The target is an archease domain-containing protein from Methanocorpusculaceae: MVFEELEHTADIRMRISAPDLSSLFSESGFALAKILYGAYPLEPSTDSFPIHAEGKDREELIVNFLSELLFLTETEYLIPQKFTLSVGDSVSGTVEGVLFDREKHAGGTGVKGISYSGLSLTRTKTGYELIIIFDI

The starting design is a 92-residue minibinder: GIIEEFEYAKKEYEEVVEKFEKVINSNDKDELEDILDEAKEMWREVDKLYMVYIEARDKGDDSEIIREFLDELQEMLEELVMMVNRIKERLQ

The binder's second and third helices lie against two neighboring parts of the target. One is a mostly helical stretch from Val63 to Tyr77, and the other is a strand and loop from Lys112 to Ser117, with Asp135 nearby. All structures and outcomes here are computed predictions, not laboratory measurements. Each variant is compared with its parent, the best design so far.

Binder Trp43 rests on target Phe71, while binder Lys88 forms a salt bridge with target Glu76 and a hydrogen bond to the Thr75 backbone. Would W43F with K88E make the binder better?

Probably not; it looks far worse, and no reliable binding pose emerges. A smaller ring may cover Phe71 less well, and glutamate could repel Glu76, but the two effects cannot be separated.

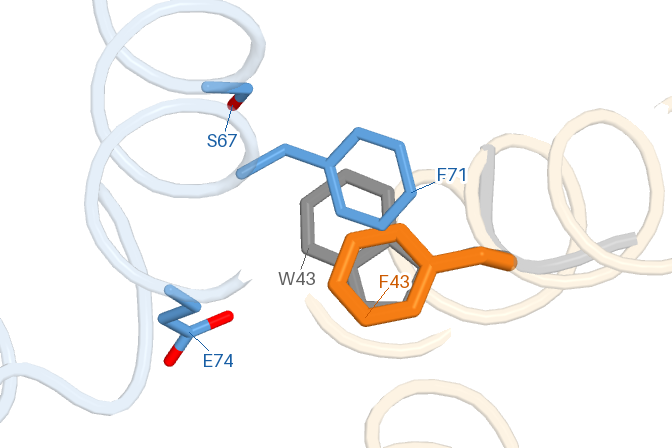
W43F laid onto the parent's pose, with the old side chain gray, the new one orange, and target Ser67, Phe71 and Glu74 blue. The close-ups each come from a single predicted structure, whose polar contacts are dashed; only those that persist from model to model count as bonds in the text.

Binder Gln74 lies against target Lys112, and binder Lys88 links to target Thr75 and Glu76. Is the variant with Q74I and K88R better than the parent, worse, or the same?

Far worse, by prediction, with no dependable placement on the target. Arginine keeps the positive charge, so its bulk or the branched, nonpolar isoleucine may be responsible.

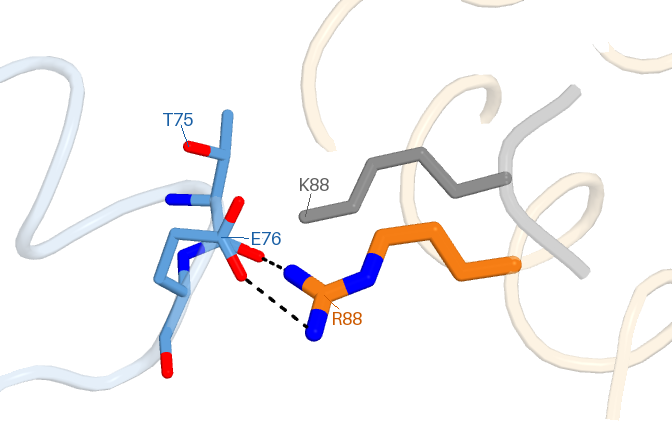
K88R beside target Thr75 and Glu76.

Binder Trp43 contacts target Phe71, and binder Tyr50 leans on target Lys112 while hydrogen-bonding to Asp135. How does the variant with W43I and Y50F bind compared with the parent?

It is predicted to bind far more weakly, and its pose is uncertain. Isoleucine gives up a broad aromatic face and phenylalanine lacks the hydroxyl that reaches Asp135, so either loss could matter.

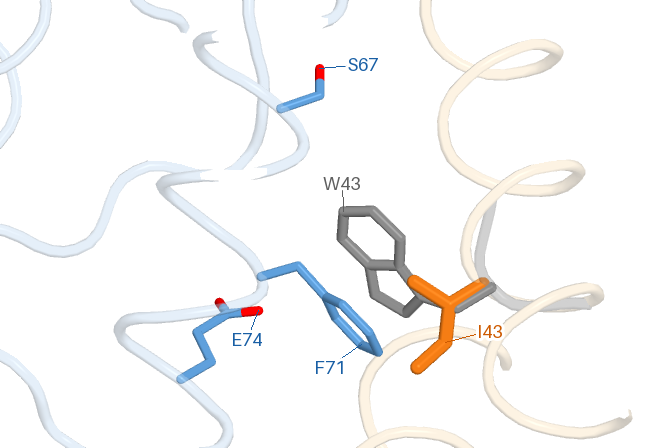
W43I laid onto the parent's pose, near target Ser67, Phe71 and Glu74.

Binder Val84 sits against target Thr75. Does V84L compromise binding, preserve it, or strengthen it?

Predicted binding is badly compromised, and no convincing complex forms. This swap comes alone, so the loss belongs to it. Both residues are hydrophobic, which suggests a problem of shape: the longer leucine may not fit where valine does.

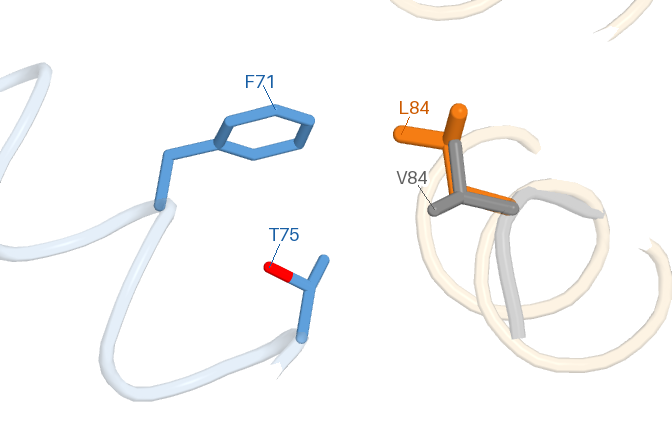
V84L beside target Phe71 and Thr75.

Binder Lys40 lies along target Phe71, and binder Val81 touches target Glu74. What is the verdict on K40Q with V81A: tighter, looser, or the same binding?

Much looser in the prediction, with no trustworthy pose. Both swaps trim nonpolar surface, which may leave the target's helix less well covered. The starting design remains the parent.

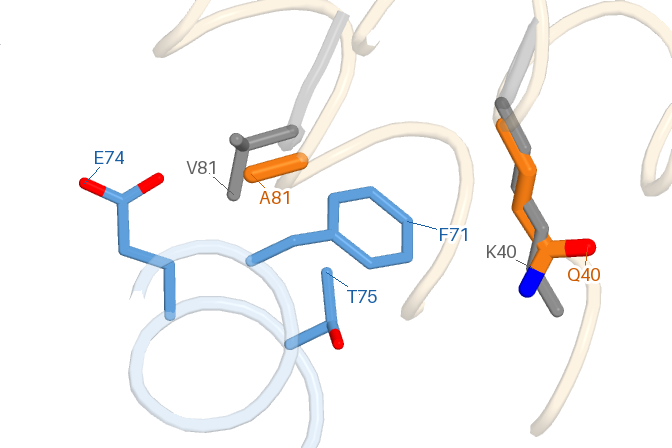
V81A and K40Q with target Phe71, Glu74 and Thr75.

Binder Arg44 presses against target Glu68 and forms a salt bridge with it, while binder Asp47 hydrogen-bonds to target Ser67. How would R44H with D47H change the binder's engagement with the target?

The pair greatly strengthens predicted engagement, and this variant becomes the parent. His44 hydrogen-bonds to target Glu68 and packs against both Glu68 and Phe71. His47 rests on target Ser67 and hydrogen-bonds to the Lys112 backbone. Histidine offers a flat ring with polar nitrogens, which plausibly suits this mixed surface, though neither swap can be credited alone.

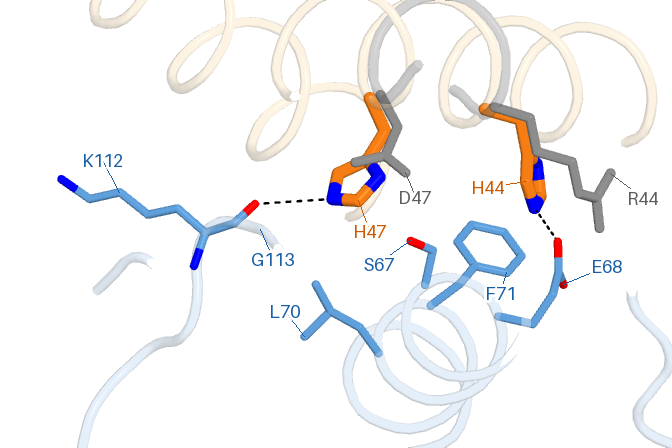
R44H and D47H among target Ser67, Glu68, Phe71 and Lys112.

In this parent, binder Lys40 contacts target Phe71 and binder Met51 contacts target Val63. Would K40D with M51L make the binder better?

Probably not; it looks far worse, and the binder can no longer be placed with confidence. Aspartate puts a short, charged group where lysine's long stem meets the aromatic ring. That is a plausible cause, although leucine may also fit poorly.

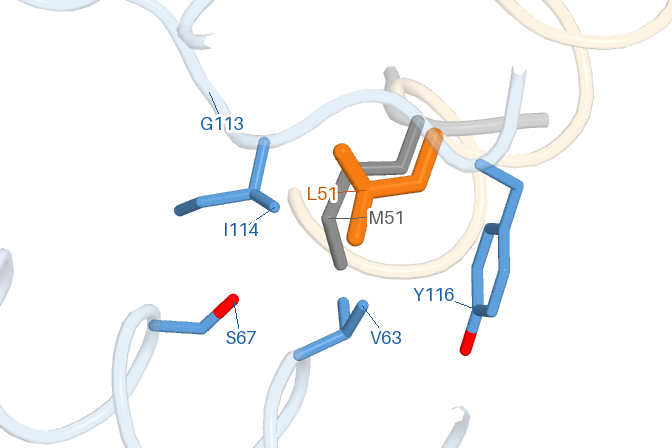
M51L near target Val63, Ser67, Ile114 and Tyr116.

With Lys40 in place, binder Met51, which touches target Val63, becomes isoleucine. Is the M51I variant better than the parent, worse, or the same?

Better, as modelled, and the swap is carried forward. Ile51 settles against target Tyr116, although binder His47 loses its hydrogen bond to the target's Lys112 backbone. Isoleucine is stiffer than methionine and branches closer to the backbone than leucine, a shape that may suit the surface beside Tyr116.

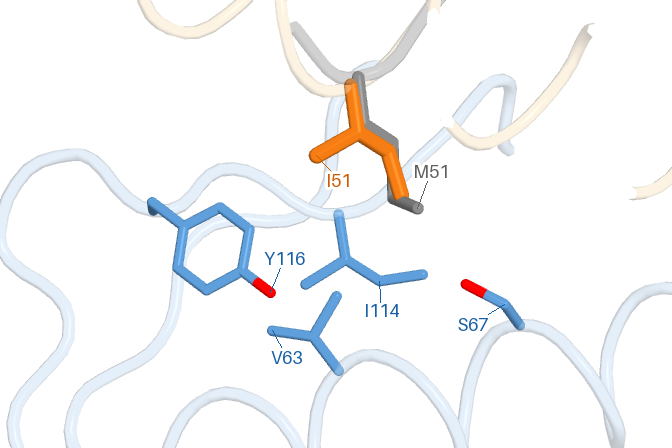
M51I near target Val63, Ser67, Ile114 and Tyr116.

Binder Val52 has no consistent contact with the target, while binder Glu55 lies on target Tyr116. How does the variant with V52Y and E55D bind compared with the parent?

It is expected to bind about as well, and the parent stays. Tyr52 finds no lasting partner either, and Asp55 still reaches Tyr116, so the shorter acid seems sufficient.

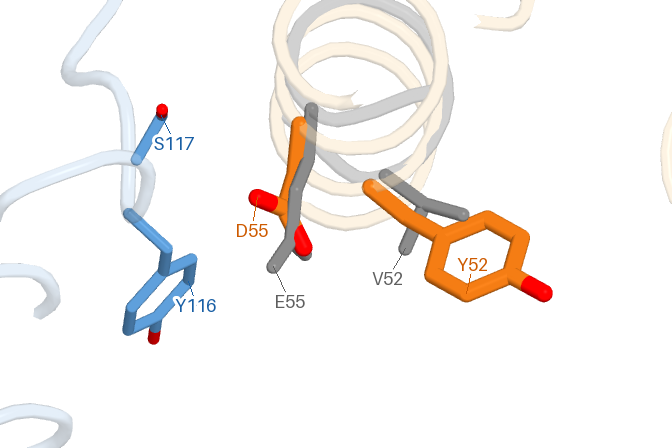
E55D and V52Y with target Tyr116 and Ser117.

Binder Asp58 hydrogen-bonds to target Ser115, touches Ser117 and sits near the like-charged Asp11. Binder Lys88 still links to target Thr75 and Glu76. Does D58A with K88Q compromise binding, preserve it, or strengthen it?

Predicted binding is preserved, and the parent is kept. Ala58 only grazes Ser117, and Gln88 hydrogen-bonds to Glu76. Binder Glu55 gains a hydrogen bond to the target's Ser117 backbone, while binder Arg57 loses a salt bridge to target Asp11. The new bonds and reduced repulsion may offset the losses.

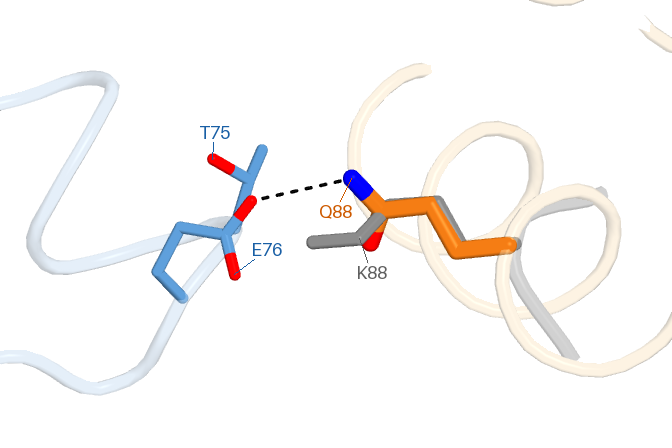
K88Q beside target Thr75 and Glu76.

Binder Ile54 rests on target Ser115 and Asp135, and binder Gln74 on target Lys112. What is the verdict on I54L with Q74M: tighter, looser, or the same binding?

About the same, as computed, and neither swap is adopted. Leu54 and Met74 keep the same partners, probably because each is close in size to the residue it replaces.

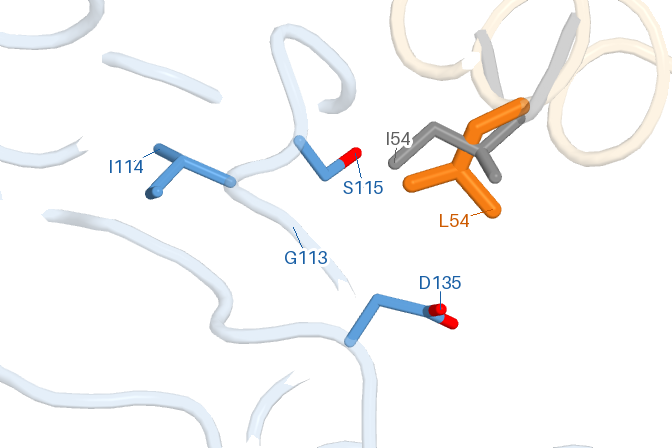
I54L near target Gly113, Ile114, Ser115 and Asp135.

Binder His47 now hydrogen-bonds to target Ser67, and binder Val81 touches target Glu74 and Thr75. How would H47Q with V81I change engagement?

Modelled engagement is essentially unchanged, so the parent stands. Gln47 hydrogen-bonds to the target's Lys112 backbone, and Ile81 meets target Phe71 and Glu74. Binder Ile51 also gains contact with target Ile114, and binder Asp58 a hydrogen bond to target Ser117. The contacts do not explain why these additions bring no gain.

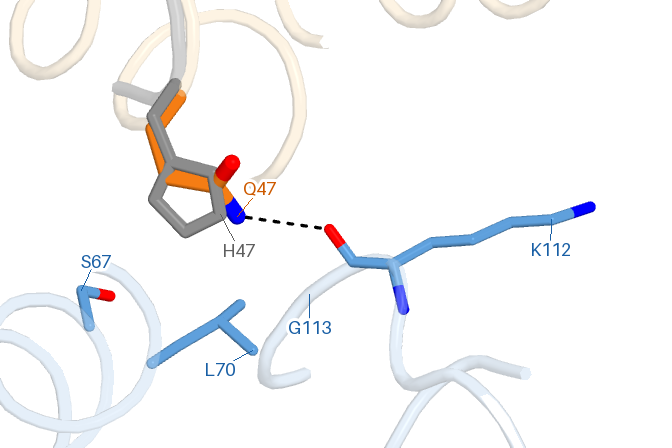
H47Q near target Ser67, Leu70, Lys112 and Gly113.

Binder Lys88 pairs with target Glu76 and hydrogen-bonds to the Thr75 backbone. Would K88N alone make the binder better?

Probably not; it looks unchanged and is not kept. Asn88 only brushes Glu76, and binder Arg57 loses its salt bridge to target Asp11. Lysine's bonds therefore seem dispensable in this parent, a caution against blaming their loss alone for the earlier results with K88E and K88R.

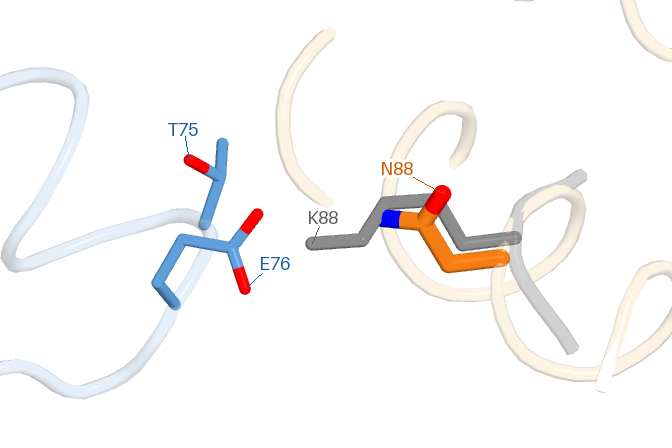
K88N beside target Thr75 and Glu76.

Binder Gln74 contacts target Lys112, and binder Asn85 hydrogen-bonds to target Tyr77. Is the variant with Q74N and N85H better than the parent, worse, or the same?

Better, by prediction, and both swaps are carried forward. Asn74 stays against Lys112. His85 keeps the hydrogen bond to target Tyr77, adds one to the backbone of target Glu74, and packs against Thr75 and Tyr77. These richer contacts suggest a role for the histidine ring, but no variant isolates it.

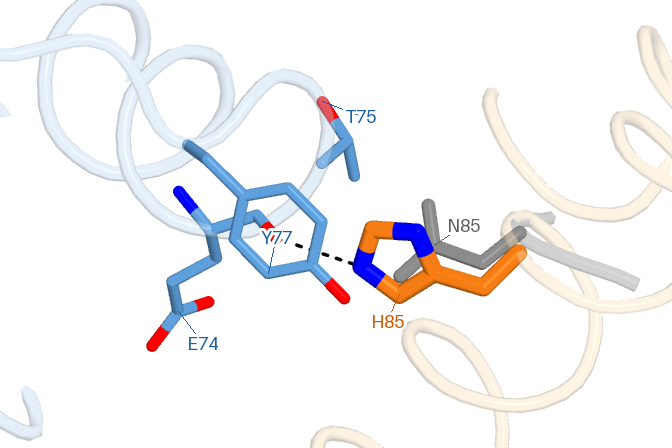
N85H beside target Glu74, Thr75 and Tyr77.

Binder Glu55 lies on target Tyr116, while binder Arg67, in the third helix, has no regular target partner. How does the variant with E55D and R67Q bind compared with the parent?

It is predicted to bind much as the parent does, and is set aside. Asp55 only skims target Tyr116 and Ser117, and Gln67 remains unengaged. Binder His47 shifts its hydrogen bond from target Ser67 to the Lys112 backbone while resting on Ser67. Again, the acid's length at position 55 seems to matter little.

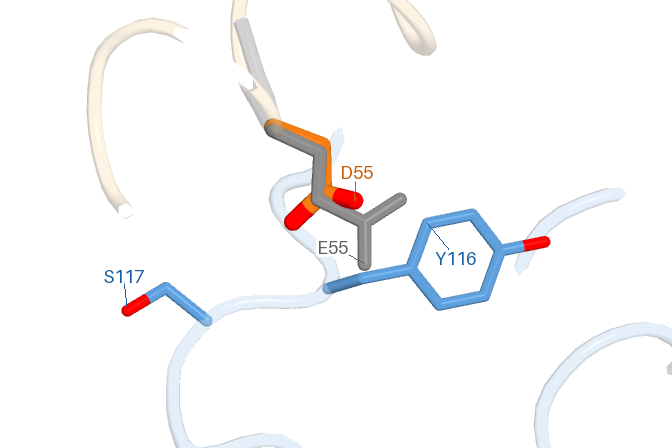
E55D beside target Tyr116 and Ser117.

Binder Ser63 sits in a loop and makes no persistent contact with the target. Does S63H compromise binding, preserve it, or strengthen it?

Predicted binding is about the same, and the parent is retained. Binder His44 picks up packing against target Glu68, but His63 itself stays clear of the target, which probably explains the lack of effect.

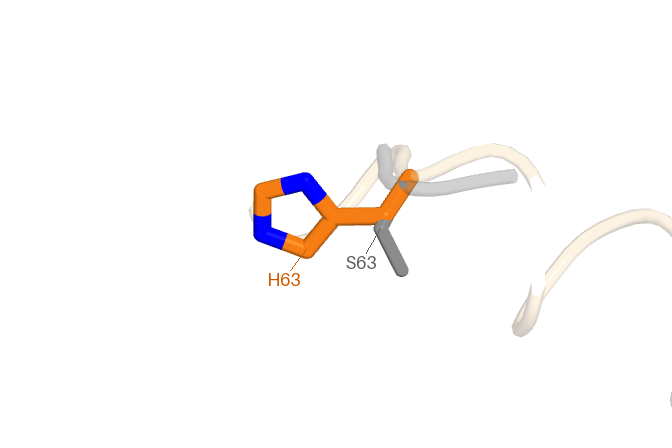
S63H, with no target residue near enough to be drawn.

The best design overall carries R44H, D47H, M51I, Q74N and N85H, and is predicted to bind far better than the start, with a confidently modelled interface: GIIEEFEYAKKEYEEVVEKFEKVINSNDKDELEDILDEAKEMWHEVHKLYIVYIEARDKGDDSEIIREFLDELNEMLEELVMMVHRIKERLQ

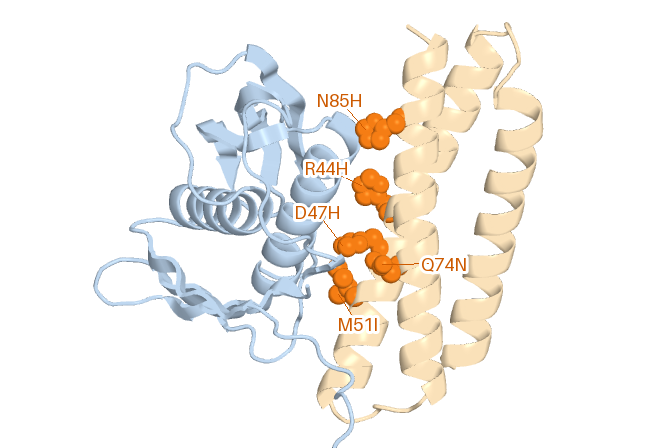
The final complex, with the target pale blue, the binder pale orange, and the side chains that differ from the start as orange spheres.

Against this target, the predictions favor side chains that both pack and hydrogen-bond. These are histidines at binder positions 44 and 47, facing target Ser67, Glu68 and Phe71, and a histidine at 85, facing target Glu74, Thr75 and Tyr77, accompanied by binder Asn74 on target Lys112. They also favor isoleucine at 51 against target Tyr116 and a compact valine at 84 against target Thr75.

Binder Lys40 and Trp43 around target Phe71, and binder Tyr50 between target Lys112 and Asp135, look worth keeping, although the evidence comes from paired swaps. Binder positions 54, 55, 58 and 88 accept some substitutions, while the swaps at 52, 63 and 67, away from the interface, bring no evident gain.

The clearest thing to avoid is leucine at 84. With less certainty about each one, the predictions also disfavor smaller residues at 40, 43 and 81, phenylalanine at 50, leucine at 51, isoleucine at 74, and glutamate or arginine at 88.